A binder for this site on a TIR domain-containing protein from Nitrosomonadaceae had to cover a chemically mixed surface. Acidic and basic side chains lay among small hydrophobic ones, across helices, strands and loops. Covering the nonpolar patches therefore risked stripping water from charged groups without giving them new partners.

The target sequence was: MAKTNTVFVSFALKDIKHRDRLLEQLKTQQSTFSFVDMPVKQSWEPDWKKDCRAVVEGCDGVIALVTHHLLRADGQQWELRCGYDSRLPVLLLQGDSEKLPGKLPEVGEREVEAWEWDTISSFLKRL

The starting binder, a nanobody, was: QVQLQESGGGLVQPGGSLRLSCAASGSTSSIIMMGWYRQAPGKQRELVAAILSNGFTVYADSVKGRFTISRDNAKNTVYLQMNSLKPEDTAVYYCTARLYGEPGHYWGQGTQVTVSS

In silico complex, binder last:
């Protein structure tokens, strides 16, 4: 697939302040990639799910902010599933300092990495 | 708020071609996706083709290679070129747009495409 230089930012709606911090960091630290998200989550709605899949498929990768809110965030869970189904690179960042539950939907045994610029920068360079 | 003005549709023989157009007006800077869904009698509505604000295009498997979506950015208009039409393409085709931060879609009025000998 042709590169779009777009990265999907996935988050639970309750984590929107963390999303804002991430977007500001991304804006100030690099200019190669643009970022897209879908803050209005309608995971129960089939058209939303199809649109979400199309938007994610149009990205070169996914950065997800993971907190315990993912447990009940059906929209974020769908975004992650779309990323994995499309075989996109997915970076899982721990969004806050709270201990994560042992099993999170769509995370499984995958590593959730600390939120540090070096981690994000390395991920973006591999895209 | 956006308004979608579509044109095209009609009756065509198998193997024929049609071109649909959809012009968006209003608050168009918030559009993240434009395209077409279709619905045949007794079937669920399905995404046919879409073009994202970053230029990425998406097609249903059943139309790949036959349909082409394109956009004229100056006119906020998307086009669906439909070639090699088959009877199974018969449906009402709806122009649609999804806006950032809003629930649901904006929808056009729908246009009938009928492929019949």
């Amino acid at each position: 697939m042709a590169k779009t230089n777009t990265v999907f930012v996935s988050f639970a709606l309750k984590d929107i302040k963390h999303r804002d911090r991430l977007l500001e960091q991304l804006k100030t630290q690099q200019s190669t990639f643009s970022f897209v998200d879908m803050p209005v989550k309608q995971s129960w709605e089939p058209d939303w799910k199809k649109d979400c899949r199309a938007v994610v498929e149009g990205c070169d990768g996914v950065i997800a902010l993971v907190t315990h809110h993912l447990l009940r965030a059906d929209g974020q869970q769908w975004e992650l599933r779309c990323g994995y189904d499309s075989r996109l690179p997915v970076l899982l960042l721990q969004g806050d300092s709270e201990k994560l539950p042992g099993k999170l939907p769509e995370v499984g045994e995958r590593e959730v990495e600390a939120w540090e610029w070096d981690t994000i920068s390395s991920f973006l360079k591999r895209l | 708020q956006v308004q979608l003005q579509e044109s095209g549709g009609g009756l065509v023989q198998p193997g024929g071609s049609l071109r649909l157009s959809c012009a968006a007006s209003g608050s168009t800077s918030s559009i993240i996706m434009m395209g077409w869904y279709r619905q045949a009698p007794g079937k669920q509505r399905e995404l046919v083709a879409a073009i994202l604000s970053n230029g990425f295009t998406v097609y249903a498997d059943s139309v790949k290679g036959r349909f082409t979506i394109s956009r004229d950015n100056a006119k906020n208009t998307v086009y669906l070129q439909m070639n090699s039409l088959k009877p199974e393409d018969t449906a009402v085709y709806y122009c649609t747009a999804r806006l950032y931060g809003e629930p649901g879609h904006y929808w056009g009025q729908g246009t009938q495409v009928t492929v019949s000998s």

All structures and outcomes were computed rather than measured, with the effect of each change inferred from a model's score for the predicted interface. Residues are numbered sequentially along each chain, not by an antibody scheme. Each trial made two swaps in the binder and was compared with the parent sequence, the best design up to that point.

## Trial 1: positions 33 and 104

The swaps were methionine 33 to glutamate in CDR1 and glycine 104 to threonine in CDR3. Met33 had packed against target Asp51 and Ala54, while the Gly104 backbone hydrogen-bonded to target Gln42. The variant was far inferior by the score and had no reliable pose. Placing a carboxylate beside Asp51 may have caused repulsion, although threonine could also have strained the loop.

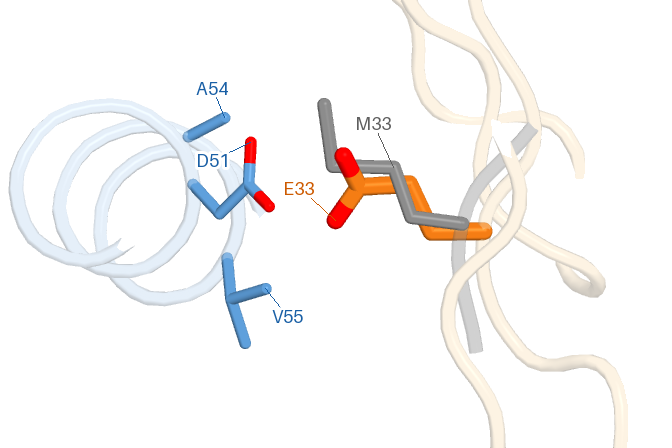
Methionine 33 to glutamate on the parent's pose near target Asp51, Ala54 and Val55, with the old side chain gray, the new one orange and target residues blue. The close-ups each come from a single predicted structure, whose polar contacts are dashed; only those that persist from model to model count as bonds in the text.

## Trial 2: positions 32 and 98

Isoleucine 32 to phenylalanine changed a CDR1 residue with no steady contact, and arginine 98 to leucine replaced a CDR3 residue that lay against target Trp48 and formed a salt bridge with Asp51. This pair proved superior and became the parent sequence. In a shifted pose, Phe32 packed on target Met38 and Pro39, whereas Leu98 only grazed the surface. Binder Tyr37 gained contacts with target Asp47 and Asp51, and binder Asn54 lost its hydrogen bonds. The new nonpolar packing plausibly outweighed the lost salt bridge.

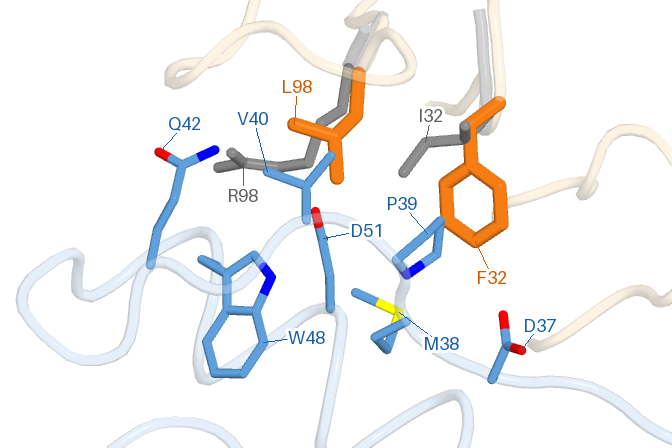
Isoleucine 32 to phenylalanine and arginine 98 to leucine near target Met38, Pro39, Trp48 and Asp51, with the old binder laid onto the new pose.

## Trial 3: positions 32 and 101

Phenylalanine 32 to valine was combined with glycine 101 to serine in CDR3. The ring had rested on target Met38 and Pro39, and the glycine had brushed Val40. By the score, the result was inferior. Neither new residue held a steady contact, and valine was probably too short to reach the target loop.

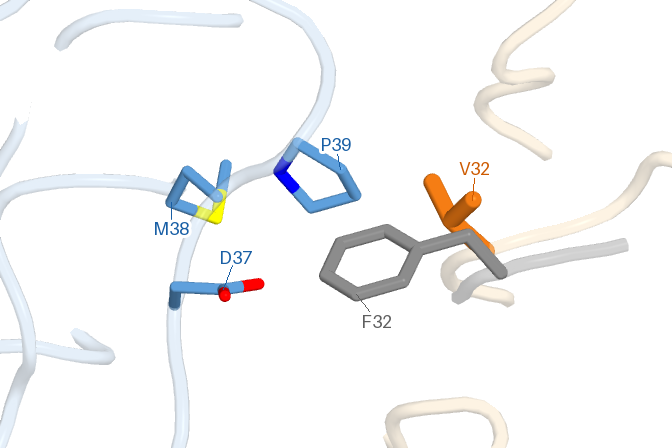
Phenylalanine 32 to valine beside target Asp37, Met38 and Pro39.

## Trial 4: positions 56 and 100

Phenylalanine 56 to aspartate altered a CDR2 residue lying on target Thr6, Val36, Val55, Gly58 and Cys59. Tyrosine 100 to tryptophan altered a CDR3 ring resting on target Pro39. The design was markedly inferior, and the model could not place it with confidence. Aspartate likely suited the uncharged patch poorly, and tryptophan may have been too bulky.

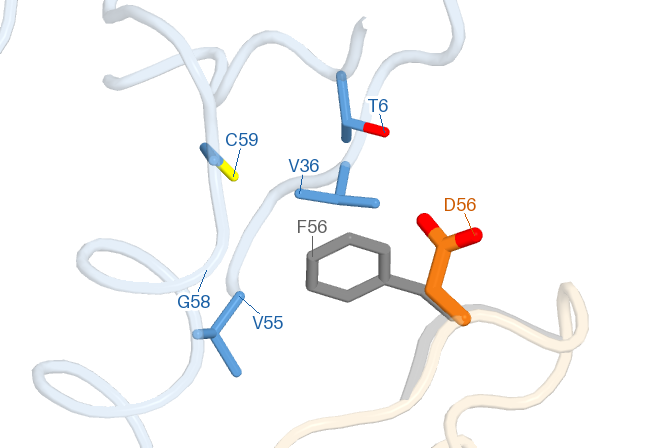
Phenylalanine 56 to aspartate on the parent's pose, near target Thr6, Val36 and Val55.

## Trial 5: positions 101 and 102

Glycine 101 to aspartate and glutamate 102 to arginine changed CDR3 residues that had only skimmed target Val40 and, for the glutamate, Gln42. The score rated the variant superior, so both swaps were carried forward. Asp101 had no steady partner, Arg102 grazed Gln42, and binder Tyr37 stopped packing on target Asp51. These contacts did not explain the gain.

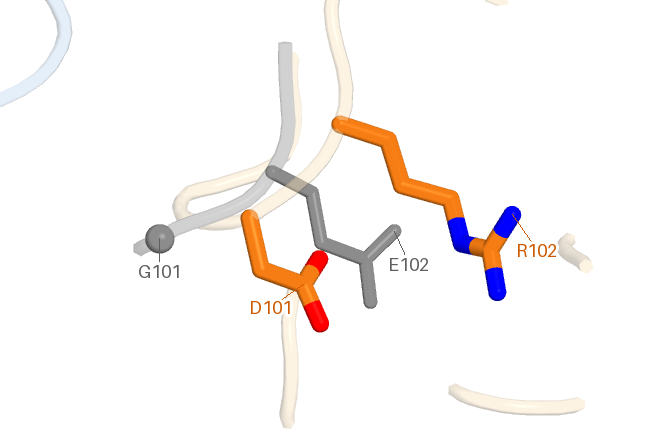
Glycine 101 to aspartate and glutamate 102 to arginine, with no target residue close enough to draw.

## Trial 6: positions 52 and 103

This trial paired leucine 52 to asparagine in CDR2 with proline 103 to leucine in CDR3. Leu52 had packed on target Val55, while Pro103 lay lightly against Gln42 and Trp44. A far inferior design resulted, without a dependable pose. A polar amide may have been a poor neighbour for valine, and losing proline may have loosened the loop.

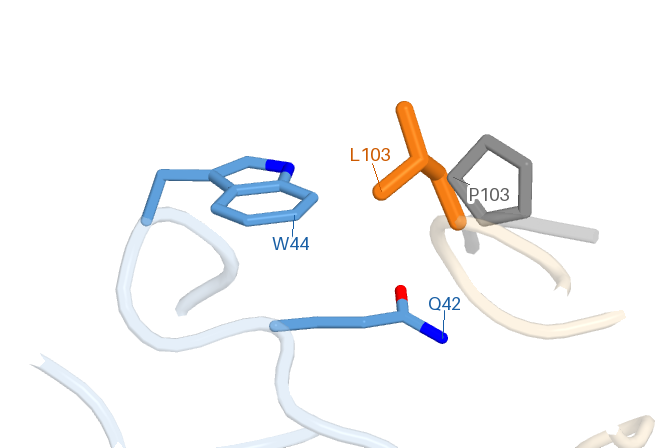
Proline 103 to leucine on the parent's pose, near target Gln42 and Trp44.

## Trial 7: positions 32 and 100

The swaps phenylalanine 32 to aspartate and tyrosine 100 to phenylalanine changed two rings that packed on target Pro39, the first also on Met38. Together they were inferior by a wide margin. Asp32 made no steady contact and Phe100 merely brushed target Val40. The loss of packing on this target loop was the likely cost.

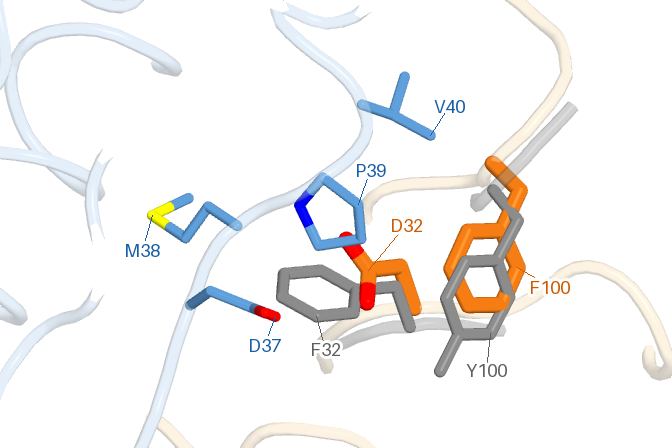
Phenylalanine 32 to aspartate and tyrosine 100 to phenylalanine beside target Asp37, Met38, Pro39 and Val40.

## Trial 8: positions 52 and 104

Leucine 52 to valine shortened the side chain on target Val55, and glycine 104 to serine altered the residue whose backbone bonded to target Gln42. The variant scored as far inferior. Ser104 kept the hydrogen bond, but Val52 packed on target Val36 instead, which binder Phe56 no longer touched. Disturbed CDR2 packing was a plausible cause, though a need for glycine's flexibility could not be excluded.

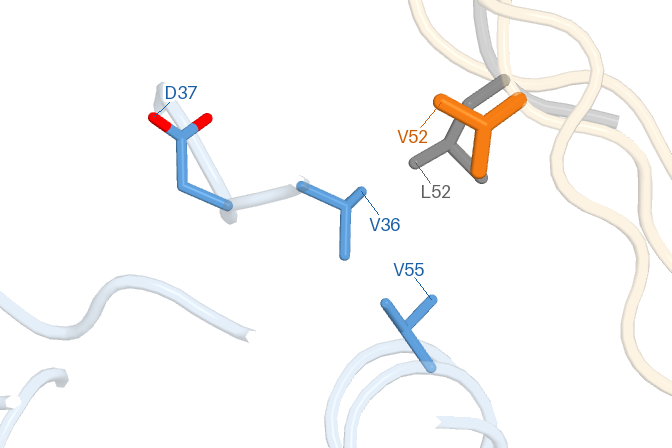
Leucine 52 to valine near target Val36, Asp37 and Val55.

## Trial 9: positions 98 and 104

Leucine 98 to histidine accompanied glycine 104 to glutamate. The leucine had made slight contact with target Gln42, Trp48 and Asp51, and the glycine backbone had bonded to Gln42. The outcome was strongly inferior, and no trustworthy pose emerged. Since every replacement of Gly104 had come with a large loss, the loop may have had little room for a side chain there.

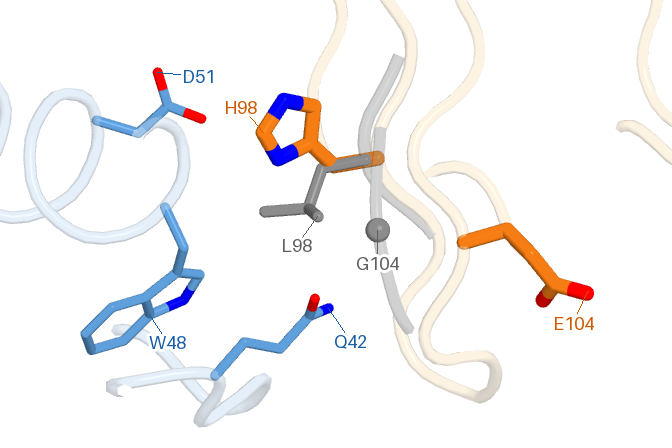
Leucine 98 to histidine and glycine 104 to glutamate on the parent's pose, near target Gln42, Trp48 and Asp51.

## Trial 10: positions 32 and 105

Phenylalanine 32 to tyrosine added a hydroxyl to the ring on target Met38 and Pro39. Histidine 105 to aspartate replaced a CDR3 residue that hydrogen-bonded to target Glu45 and Asp51 and packed on Asp47 and Trp48. By the score this design was far inferior, and its placement was uncertain. A carboxylate among three acidic target residues seemed the likelier problem.

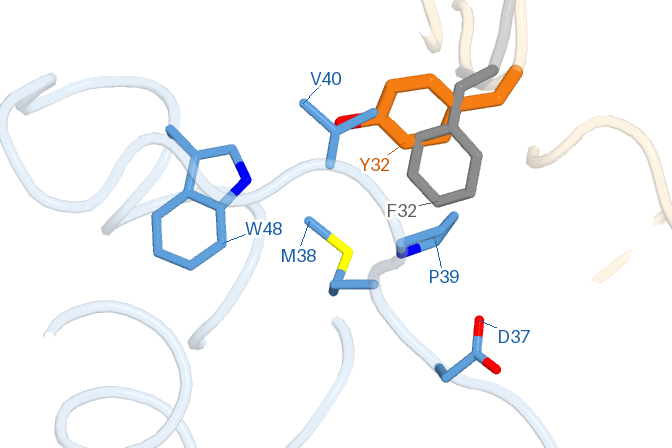
Phenylalanine 32 to tyrosine on the parent's pose, near target Met38, Pro39 and Trp48.

## Trial 11: positions 32 and 58

Here phenylalanine 32 to histidine changed the contact with target Met38 and Pro39, and valine 58 to tyrosine enlarged a CDR2 residue on target Ala54 and Val55. The pair was inferior to the parent sequence. His32 hydrogen-bonded to the backbone of target Asp37, while Tyr58 packed on Ala54 alone. The polar bond apparently did not repay the packing lost at both positions.

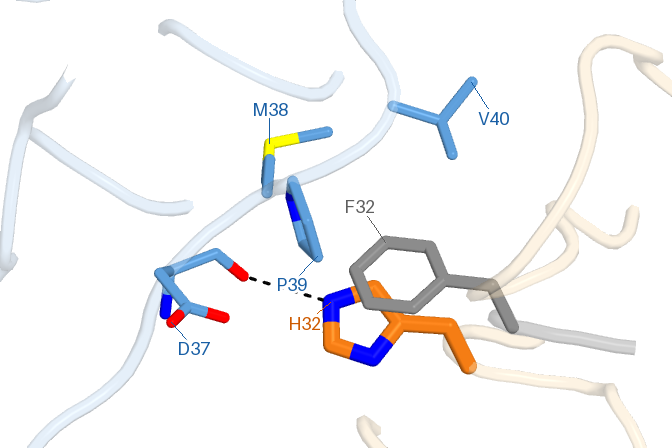
Phenylalanine 32 to histidine beside target Asp37, Met38, Pro39 and Val40.

## Trial 12: positions 32 and 56

Phenylalanine 32 to leucine and phenylalanine 56 to aspartate replaced one ring on target Met38 and Pro39 and another on Thr6, Val36, Val55 and Gly58. The score judged the variant much inferior. It adopted a different pose, with Leu32 on target Leu13 and Lys14, and Asp56 forming a salt bridge with Arg19 close to the like charge of Asp20. Weakening two hydrophobic contacts probably left too little to hold the earlier orientation.

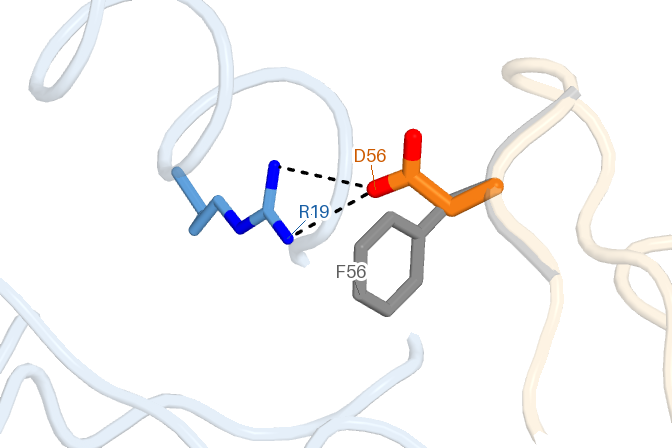
Phenylalanine 56 to aspartate near target Arg19, with the old binder laid onto the new pose.

## Trial 13: positions 56 and 105

Phenylalanine 56 to leucine was joined by histidine 105 to lysine. The phenylalanine had covered target Thr6, Val36, Val55 and Gly58, and the histidine had contacted Glu45, Asp47, Trp48 and Asp51. Superior by the score, this variant became the parent sequence. Leu56 packed on target Thr4, Thr6 and Gly58, and Lys105 formed a salt bridge with Asp51. Binder Phe32 left target Pro39 and joined binder Met33 in reaching Val55, while binder Asn54 bonded to target Ser34. Both charge pairing and a better CDR2 fit may have contributed.

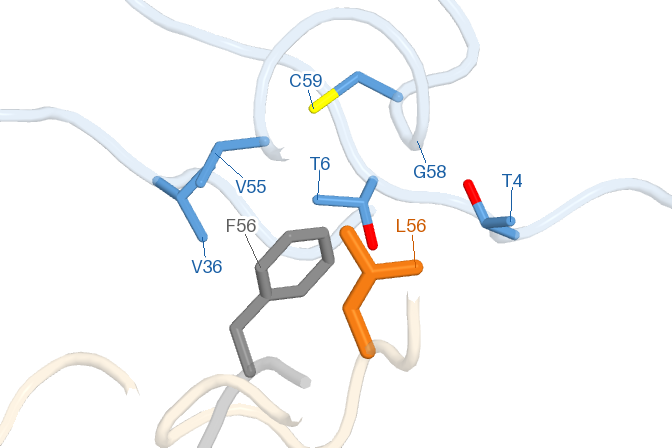
Phenylalanine 56 to leucine near target Thr4, Thr6, Val55 and Gly58.

## Trial 14: positions 56 and 102

Leucine 56 to isoleucine reshaped the side chain on target Thr4, Thr6 and Gly58, and arginine 102 to isoleucine changed one that skimmed Val40. The result was inferior. Both new residues kept those contacts, but binder Met33 left target Val55 and binder Asn54 lost its bond to Ser34. Branching near the backbone may have nudged CDR2, although the lost positive charge could also have mattered.

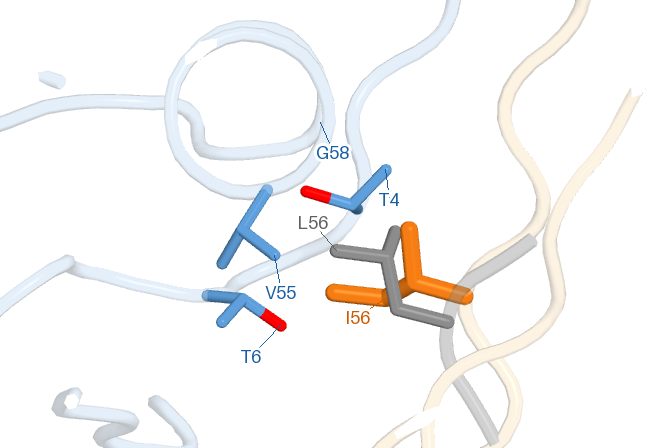
Leucine 56 to isoleucine near target Thr4, Thr6, Val55 and Gly58.

## Trial 15: positions 100 and 103

The swaps were tyrosine 100 to serine and proline 103 to alanine. In this parent, Tyr100 hydrogen-bonded to target Arg19 and Asp37 and packed on Asp37 and Pro39, while Pro103 lay on Val40. The design came out far inferior. Ser100 retained only Pro39, and Ala103 packed on target Gln42 instead. Serine's hydroxyl presumably could not reach the partners that tyrosine's had.

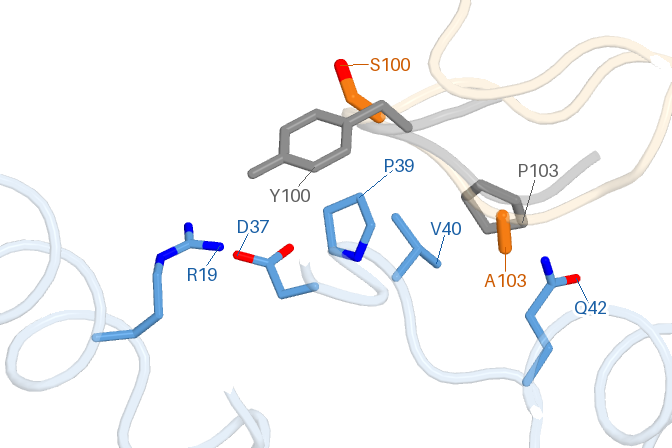
Tyrosine 100 to serine and proline 103 to alanine near target Arg19, Asp37, Pro39, Val40 and Gln42.

## Trial 16: positions 102 and 105

Arginine 102 to glutamate and lysine 105 to aspartate reversed two charges, one at the fringe of target Val40 and the other paired with Asp51. The variant was greatly inferior and lacked a credible pose. Earlier parents had accommodated Glu102, so repulsion between Asp105 and the target's aspartates was the more probable cause.

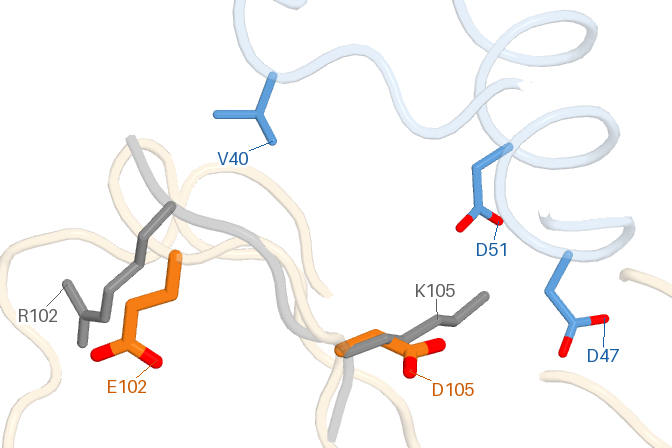
Arginine 102 to glutamate and lysine 105 to aspartate on the parent's pose, near target Val40, Asp47 and Asp51.

## Trial 17: positions 52 and 101

Leucine 52 to phenylalanine enlarged the residue on target Val55, and aspartate 101 to methionine replaced one that brushed Val40. The score placed the pair as far inferior, with no reliable pose. Smaller, polar and larger residues at position 52 had all accompanied large losses, suggesting a close fit for leucine.

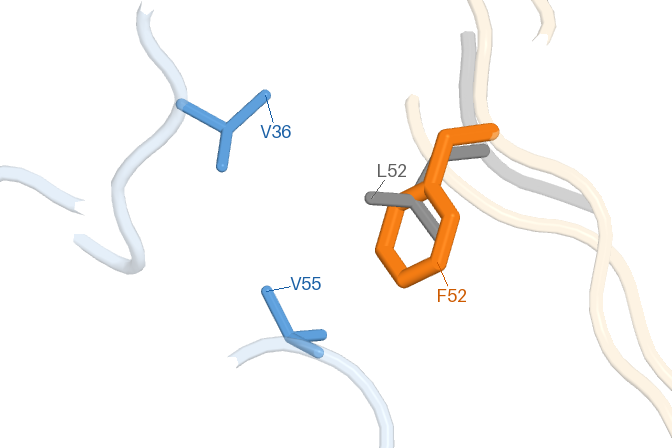
Leucine 52 to phenylalanine near target Val36 and Val55.

## Trial 18: positions 54 and 56

Asparagine 54 to histidine changed the CDR2 residue bonded to target Ser34, and leucine 56 to isoleucine changed its neighbour on Thr4, Thr6 and Gly58. This combination was far inferior and could not be placed confidently. Because Ile56 had preserved a pose in trial 14, the bulkier His54 probably added to the damage.

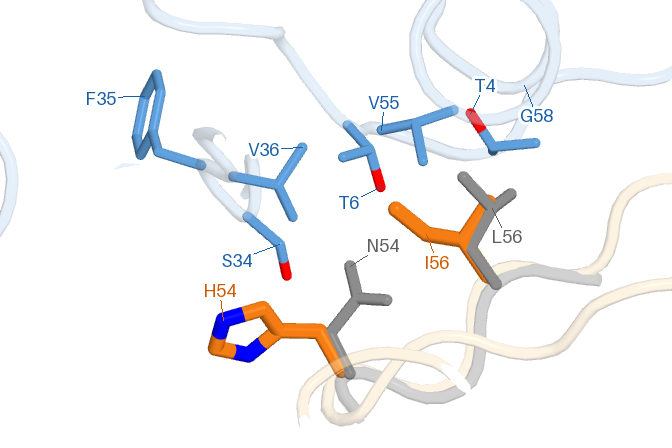
Asparagine 54 to histidine and leucine 56 to isoleucine near target Thr4, Thr6, Ser34 and Gly58.

## What the predictions favored

The best design came from trial 13 and carried Phe32, Leu56, Leu98, Asp101, Arg102 and Lys105. It was far superior to the start by the score, and its interface was predicted with confidence.

Its sequence was: QVQLQESGGGLVQPGGSLRLSCAASGSTSSIFMMGWYRQAPGKQRELVAAILSNGLTVYADSVKGRFTISRDNAKNTVYLQMNSLKPEDTAVYYCTALLYDRPGKYWGQGTQVTVSS

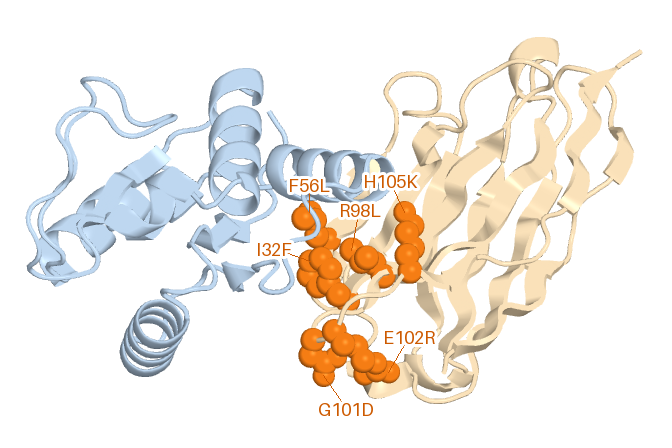
The final complex, with the target pale blue, the binder pale orange and the side chains that differ from the start as orange spheres.

Because swaps came in pairs, preferences at single positions remained inferences. The predictions favored hydrophobic cover around target Val55, supplied by binder Phe32, Met33 and Leu52, with Phe32 also reaching target Met38. Binder Val58 covered target Ala54, and leucine at binder position 56 suited the patch formed by target Thr4, Thr6 and Gly58.

The target's acidic residues called for cations and hydrogen-bond donors. Binder Lys105 paired with Asp51, and framework Arg45 with Asp47, while framework Tyr37 bonded to Asp51 and the Asp47 backbone. Elsewhere, the predictions favored a long, hydroxyl-bearing ring at binder position 100 for target Arg19, Asp37 and Pro39, and a small amide at position 54 for target Ser34.

They weighed against acidic side chains at binder positions 32, 33, 56 and 105, against resizing Leu52, and against replacing Pro103 or Gly104 in CDR3.